# Side-chain substitutions in a nanobody against a bacterial DUF6881 protein

The target is a bacterial DUF6881 domain-containing protein.

Target sequence: MSRRTYIMVDHVHCHGDMPVRICSELDENRYELRKVEVFRDGSIGYAYDDIEAGPTGLGKLPVPPLEEIAQDPYEIFFPKEITQEEFEQIWKEIVEGAR

Starting nanobody, numbered sequentially rather than by an antibody scheme: QVQLQESGGGLVQAGGSLRLSCTTSGFISSVRFISWFRQAPGEEREFVGAILNLFLGTDYADSVKGRFTISRDNAKNTFYLQMNSLKTEDTAVYYCAAGSTDHYDRVESAKYWGQGTQVTVSS

Backbone model:
Amino acid sequence: MSRRTYIMVDHVHCHGDMPVRICSELDENRYELRKVEVFRDGSIGYAYDDIEAGPTGLGKLPVPPLEEIAQDPYEIFFPKEITQEEFEQIWKEIVEGAR
Amino acid sequence: QVQLQESGGGLVQAGGSLRLSCTTSGFISSVRFISWFRQAPGEEREFVGAILNLFLGTDYADSVKGRFTISRDNAKNTFYLQMNSLKTEDTAVYYCAAGSTDHYDRVESAKYWGQGTQVTVSS
Repeated sequence: MSRRTYIMVDHVHCHGDMPVRICSELDENRYELRKVEVFRDGSIGYAYDDIEAGPTGLGKLPVPPLEEIAQDPYEIFFPKEITQEEFEQIWKEIVEGAR
Repeated sequence: QVQLQESGGGLVQAGGSLRLSCTTSGFISSVRFISWFRQAPGEEREFVGAILNLFLGTDYADSVKGRFTISRDNAKNTFYLQMNSLKTEDTAVYYCAAGSTDHYDRVESAKYWGQGTQVTVSS
């Protein structure tokens, strides 16, 4: 069975239209399967399969290794790997709680 | 607010090269992508390529892969579209565009547009 990776990326900025936190479930090739975004005002976006809420969609490109995200020359990111259990809790609270 | 201005268009022979510029002002870090689209007479705007602000990716339409390259010069607040091995079918008005969704290849996802620059490729 395909191995999955779960990540959380905090993005430091002052913009309302960009997420401050991005939580993602990635497949073995690092393509996004599920994604949750939290914005500065506390609003949320999410995406899975062909479902999108808010401005959030699944990217068409693989997510780079966390080391590359952390070393972005233009933006301040704090990436980390999280457990499946941590991701599922976030998903339940944000996506299922938003329903 | 983000403002975009294209320049560098012109007439070029098939097989030649041309570099377009998209000069940006305002909060460019407030958008997820900078994309190039093009529109030939009588056609819809079509995606050419994009550079992403989240995670530094680039992507290109199949028709231009290997010939076109997008790059960024932060010191000049400018994005470039380097076009090599130009073909007559590359003739179009080229637009830079920006938006705040993940759908960088959709016209309807672009919130900010430049005015366009004409590229004409002669045989």

All structures and binding outcomes here are computed, and none has been measured.

## Trial 1: Leu52Val and His103Asn

Binder Leu52, in CDR2, grazes target Leu61, while His103, in CDR3, lies against target Glu52 and hydrogen-bonds to it. Built from the starting design, the Leu52Val and His103Asn variant is predicted to be the weaker binder.

Val52 sits more firmly on target Leu61, and Asn103 keeps the hydrogen bond but loses the packing. Elsewhere, binder Phe55 leaves target Val9, and binder Asp102 loses its hydrogen bond to the backbone of target Gly57. The missing imidazole ring may matter, but the substitutions cannot be judged separately. Neither is kept.

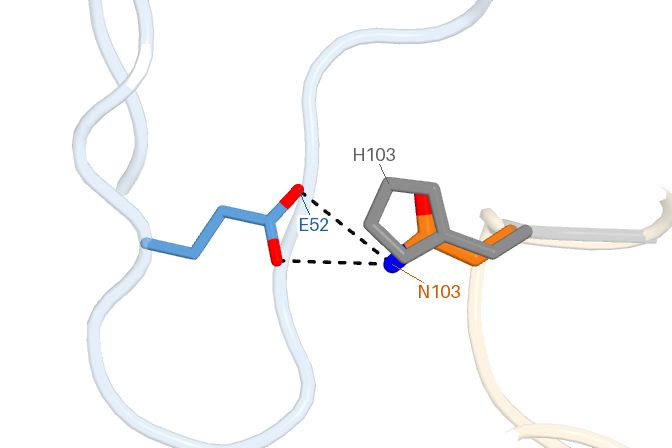
His103Asn beside target Glu52, with the old side chain gray, the new one orange and the target residue blue. Here and below, any dashes link polar atoms that lie close in one sampled model; the text follows the consensus of the predictions, so the two can differ.

## Trial 2: Ser30Leu and Thr101Glu

Ser30 in CDR1 rests against target His15, and Thr101 in CDR3 brushes target Pro55. Predicted binding of the Ser30Leu and Thr101Glu variant is impaired, and the starting design stays.

Both new side chains make much the same contacts as the old ones. Glutamate finds no salt-bridge partner at a site rich in acidic residues, so its charge may be a liability, as may the bulk of leucine.

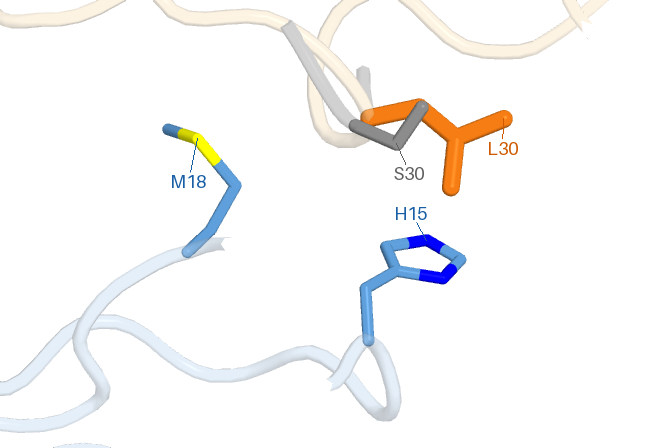
Ser30Leu with target His15 and Met18.

## Trial 3: Arg32Tyr and Leu56Ser

Arg32 in CDR1 leans on target Met18 and forms a salt bridge with Glu37, on a target strand. Leu56 in CDR2 covers the target loop residues Asp72, Pro73 and Tyr74. If Arg32Tyr and Leu56Ser go ahead, the starting design is expected to remain by far the better binder.

Tyr32 makes no lasting contact, and Ser56 only skims target Asp72 and Tyr74. An ion pair and a patch of packing disappear together, and either loss could contribute. Both substitutions are dropped.

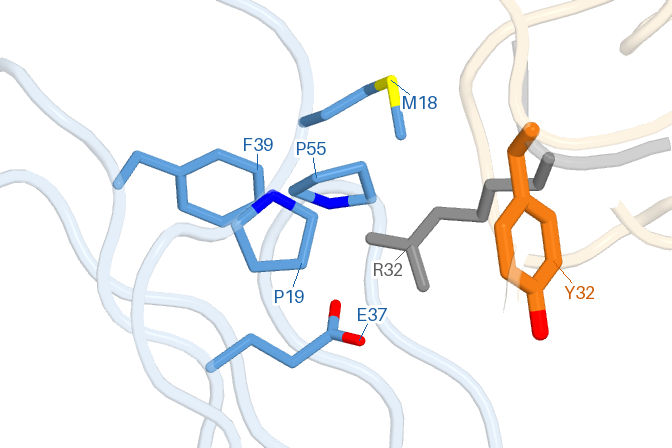
Arg32Tyr with target Met18, Pro19, Glu37, Phe39 and Pro55.

## Trial 4: Ser30Arg and Tyr104Trp

Binder Ser30 adjoins target His15, and Tyr104 in CDR3 lightly touches target Lys60 and Leu61. With Ser30Arg and Tyr104Trp, modelled binding weakens, and the pair is discarded.

Arg30 stays on target His15, while Trp104 settles against target Gly59 and Lys60. The added contact does not explain the decline, although both variants with a larger residue at binder position 30 have now fared worse.

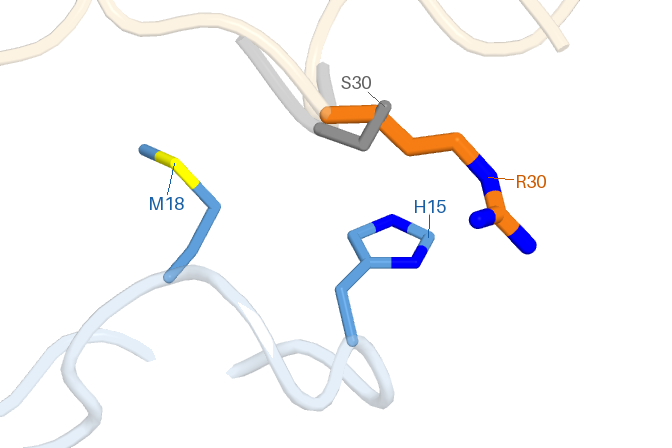
Ser30Arg with target His15 and Met18.

## Trial 5: Val31Ile

Val31 in CDR1 makes marginal contact with target Met18. The Val31Ile variant, built from the starting design, is computed to be a much weaker binder and is not retained.

Ile31 reaches target Met18 no better, but contacts shift elsewhere. Binder Phe55 loses target Phe77, and binder Leu56 loses target Asp72 and Pro73, while hydrogen bonds form to target Asp17 and Tyr74. The extra methylene may displace the neighboring loops, trading nonpolar packing for less useful polar contacts.

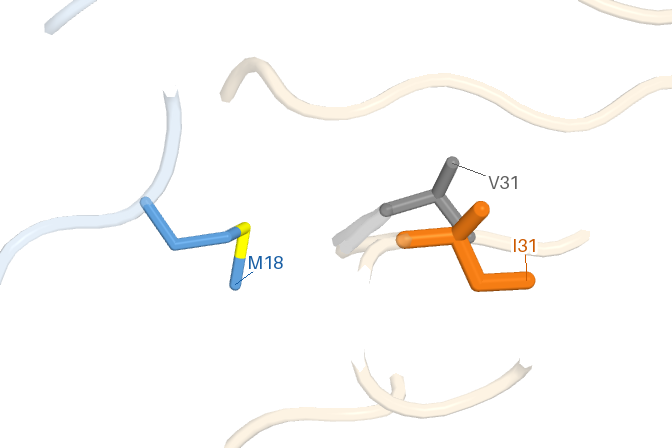
Val31Ile with target Met18.

## Trial 6: Asp105Leu

Asp105 in CDR3 forms a salt bridge with target Lys60. In predicted binding, the Asp105Leu variant is impaired, so aspartate stays.

Leucine lies along the lysine but cannot balance its charge, and binder Phe55 again parts from target Phe77. Nonpolar contact appears to be a poor replacement for this ion pair.

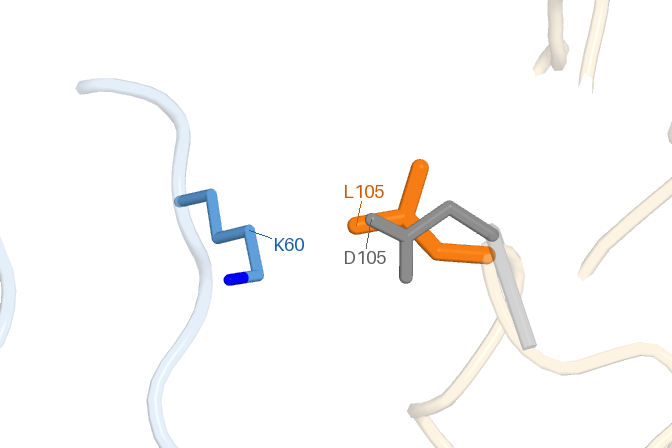
Asp105Leu with target Lys60.

## Trial 7: Tyr104Met

Binder Tyr104 sits at the edge of target Lys60 and Leu61. If Tyr104Met is made, the starting design is predicted to bind better, and so it remains the best design so far.

Met104 finds no stable partner, though binder Leu54 gains contact with target His11. A flexible chain may hold this position less well than the rigid tyrosine ring.

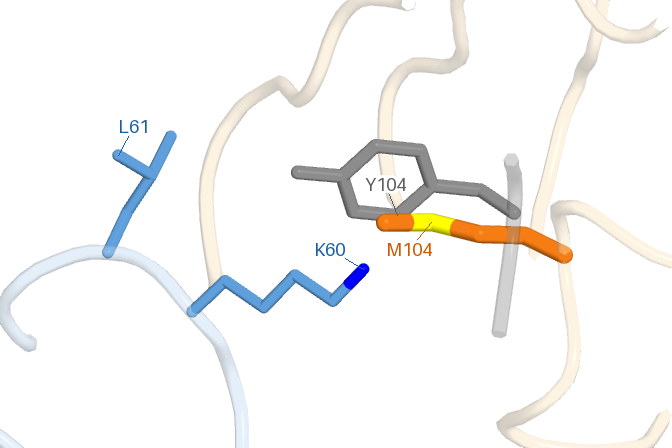
Tyr104Met with target Lys60 and Leu61.

## Trial 8: Leu56Gly

Binder Leu56 lies across target Asp72, Pro73 and Tyr74. With Leu56Gly, computed binding holds about steady, and the substitution is not adopted.

Gly56 retains only a faint contact with target Asp72. The leucine's packing thus seems dispensable, which points toward Arg32Tyr as the main cause of the large loss in trial 3, although serine and glycine need not behave alike.

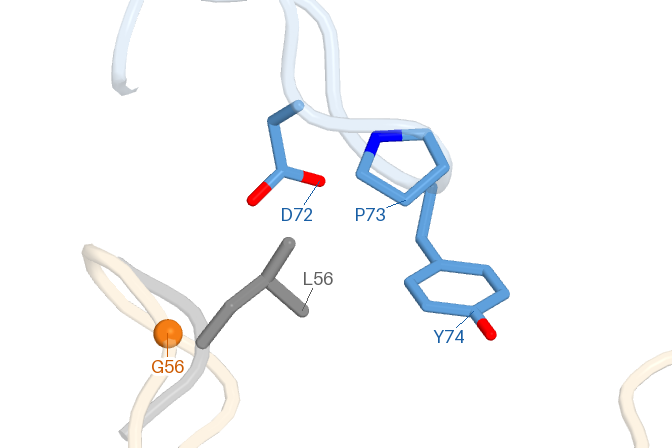
Leu56Gly with target Asp72, Pro73 and Tyr74.

## Trial 9: Asn53Phe and Thr101Ser

Asn53 in CDR2 grazes target Glu75 and Phe77, and binder Thr101 just reaches target Pro55. Made from the starting design, the Asn53Phe and Thr101Ser variant is predicted to be the stronger binder and becomes the best design so far.

Phe53 remains peripheral, brushing target Asp72, Glu75 and Phe77. Ser101 fits against target Pro55, whose backbone now hydrogen-bonds to that of binder Asp102, and framework Asn74 gains a hydrogen bond to target Tyr74. Removing threonine's methyl group may let CDR3 approach more closely, but this trial isolates neither substitution.

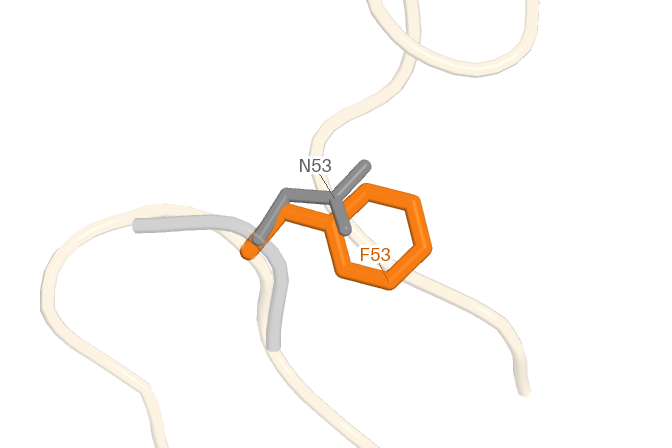
Asn53Phe, with no target residue near enough to be drawn.

## Trial 10: Thr58Phe

Thr58 in CDR2 has only a glancing contact with target Leu61. Modelled binding of the Thr58Phe variant is improved, and the substitution is carried forward.

Phe58 touches target Leu61 just as lightly. Binder His103 gains packing against target Glu52, whereas binder Leu56 draws away from target Asp72 and Pro73, and binder Ser101 from target Pro55. These contacts do not explain the gain, which may be indirect.

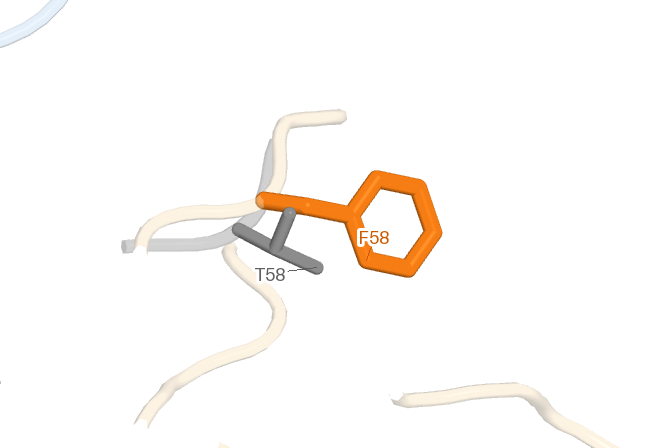
Thr58Phe, with no target residue within drawing range.

## Trial 11: Ser100Met

Ser100 in CDR3 skims target Asp17 and Pro55. If Ser100Met goes ahead, the best design so far is expected to remain the better binder, so serine stays.

Met100 presses against target Asp17. A nonpolar chain beside a carboxylate may displace water without supplying a good hydrogen bond in return.

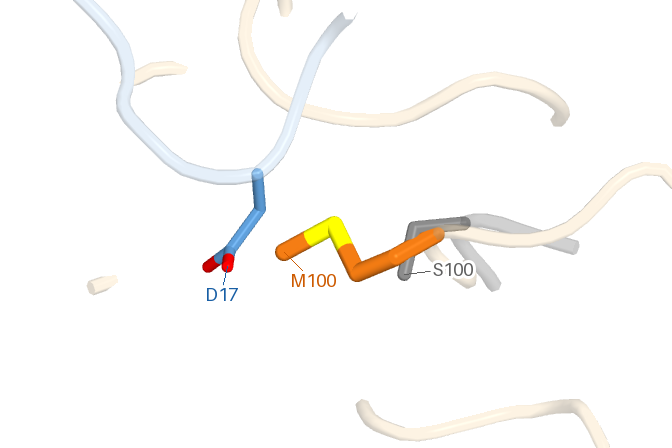
Ser100Met with target Asp17.

## Trial 12: Phe53Asn

Binder Phe53 lightly contacts target Glu75 and Phe77. With Phe53Asn, which restores the original residue, predicted binding is essentially unchanged, and phenylalanine stays.

Asn53 brushes the same residues and target Met18, while binder Leu56 settles onto target Pro73 and Tyr74. The ring seems to add little. This suggests that Thr101Ser drove the gain in trial 9, though the design has since acquired Phe58.

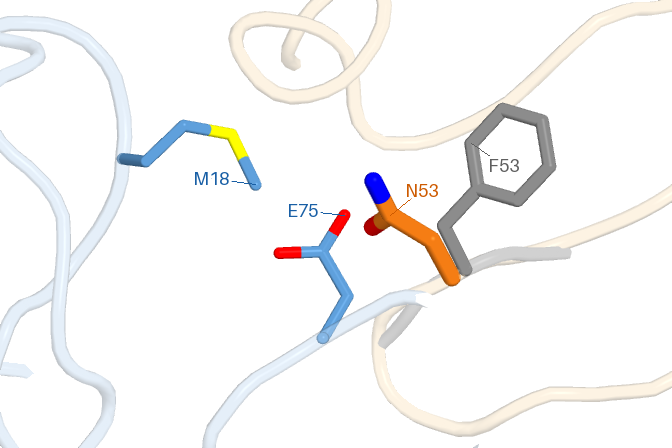
Phe53Asn with target Met18 and Glu75.

## Trial 13: Phe55Tyr

Phe55 in CDR2 occupies a hydrophobic pocket formed by target Val9, Ile22, Val63, Pro64, Ile69 and Phe77. Built from the best design so far, the Phe55Tyr variant is computed to be neither clearly stronger nor weaker, and is not kept.

Tyr55 keeps these partners except target Ile22, and binder Asp59 loses contact with target Leu61. The shared aromatic ring probably does the work, with the hydroxyl tolerated but unrewarded.

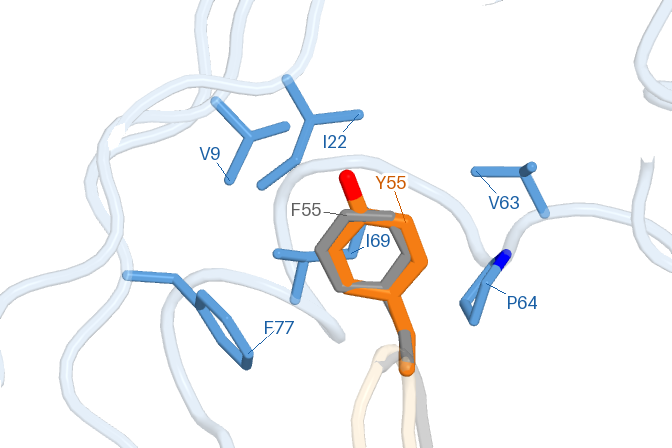
Phe55Tyr among target Val9, Ile22, Val63, Pro64, Ile69 and Phe77.

## Trial 14: Leu52Thr and Asp102Ser

Binder Leu52 now rests on target Leu61. Asp102 in CDR3 lies against target Gly57, hydrogen-bonds to its backbone and pairs with target Lys35, but also sits near the like charge of target Glu37. Predicted binding of the Leu52Thr and Asp102Ser variant is improved, making it the best design so far.

Thr52 only grazes target Leu61. Ser102 stays against target Gly57 without the hydrogen bond or salt bridge, and binder Arg32 now lies near the like charge of target Lys35. Relief of the repulsion from target Glu37 may outweigh these costs, though Leu52Thr could also be responsible.

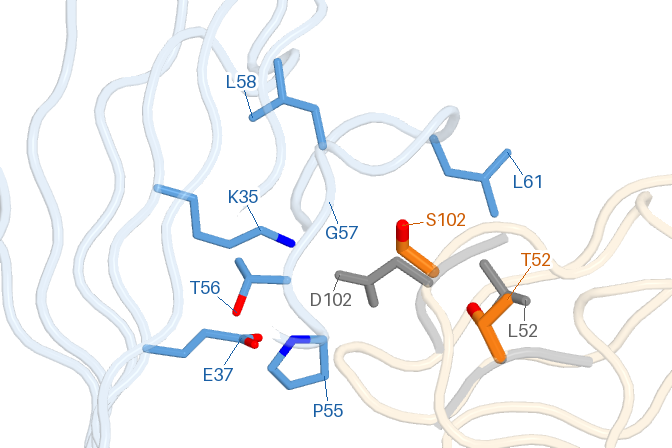
Asp102Ser and Leu52Thr with target Lys35, Glu37, Pro55 to Leu58, and Leu61.

## Trial 15: Ser30Gly and Phe53Arg

Binder Ser30 contacts target His15, and binder Phe53 lies at the fringe of target Glu75 and Phe77. If Ser30Gly and Phe53Arg are made, the best design so far is expected to be roughly matched, and it stays in place.

Arg53 forms a salt bridge with target Glu75 and lies against target Met18. The Gly30 backbone hydrogen-bonds to target Asp17, and binder Ser29 moves its hydrogen bond there from target His15. Binder Arg32 and Leu54 lose target Met18 and His11, respectively, so gains and losses may cancel.

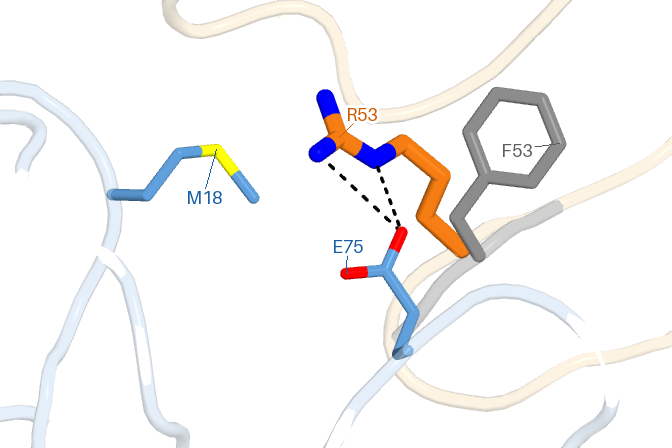
Phe53Arg with target Met18 and Glu75.

## Trial 16: Leu56Phe and Ser102Lys

Binder Leu56 sits on target Pro73, and binder Ser102 on target Gly57. With Leu56Phe and Ser102Lys, modelled binding weakens sharply, and neither is kept.

Phe56 merely brushes target Pro64, Asp72 and Tyr74. Lys102 forms a salt bridge with target Glu32 but approaches the positive charge of target Lys35, and binder His103 loses its packing against target Glu52. Either charge at position 102 seems to meet a repelling neighbor, though the larger residue at 56 may share the blame.

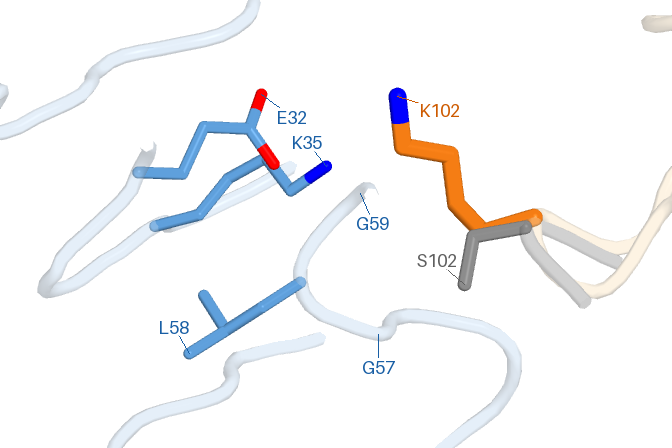
Ser102Lys with target Glu32, Lys35, Gly57, Leu58 and Gly59.

## The final design and what the target favors

The best design overall comes from trial 14 and carries Leu52Thr, Asn53Phe, Thr58Phe, Thr101Ser and Asp102Ser. It is predicted to bind far better than the starting design, with a confidently modelled interface.

Final sequence: QVQLQESGGGLVQAGGSLRLSCTTSGFISSVRFISWFRQAPGEEREFVGAITFLFLGFDYADSVKGRFTISRDNAKNTFYLQMNSLKTEDTAVYYCAAGSSSHYDRVESAKYWGQGTQVTVSS

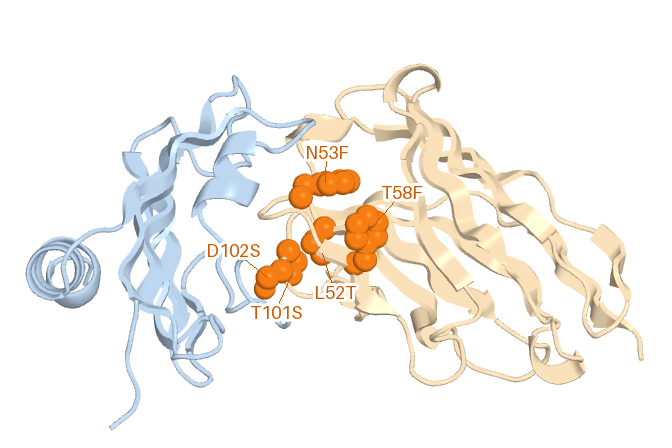
The final complex, with the target pale blue, the binder pale orange and the side chains that differ from the start as orange spheres.

The predictions favor an aromatic ring, phenylalanine or tyrosine, at binder position 55 to fill the target's hydrophobic pocket, with binder Leu54 alongside on target His11, Met18, Pro19 and Phe77. Around this core they favor keeping the binder's polar pairings: Arg32 with target Glu37, Asp105 with target Lys60 and His103 with target Glu52. Of these, only Asp105 is tested alone.

In CDR3, the best predicted design has small, neutral serines at positions 100 to 102, near the target loop bearing Pro55 and Gly57, and keeps tyrosine at 104. In CDR2, phenylalanine is favored at 58 for reasons the contacts leave open, while 53 tolerates varied chemistry and 56 can do without a side chain.

The predictions argue against added bulk at binder positions 31 and 100 and against exchanging the charge at 105 for a nonpolar chain. Less certainly, because those substitutions come in pairs, they also disfavor large residues at 30, loss of the arginine at 32, glutamate at 101 and either charge at 102.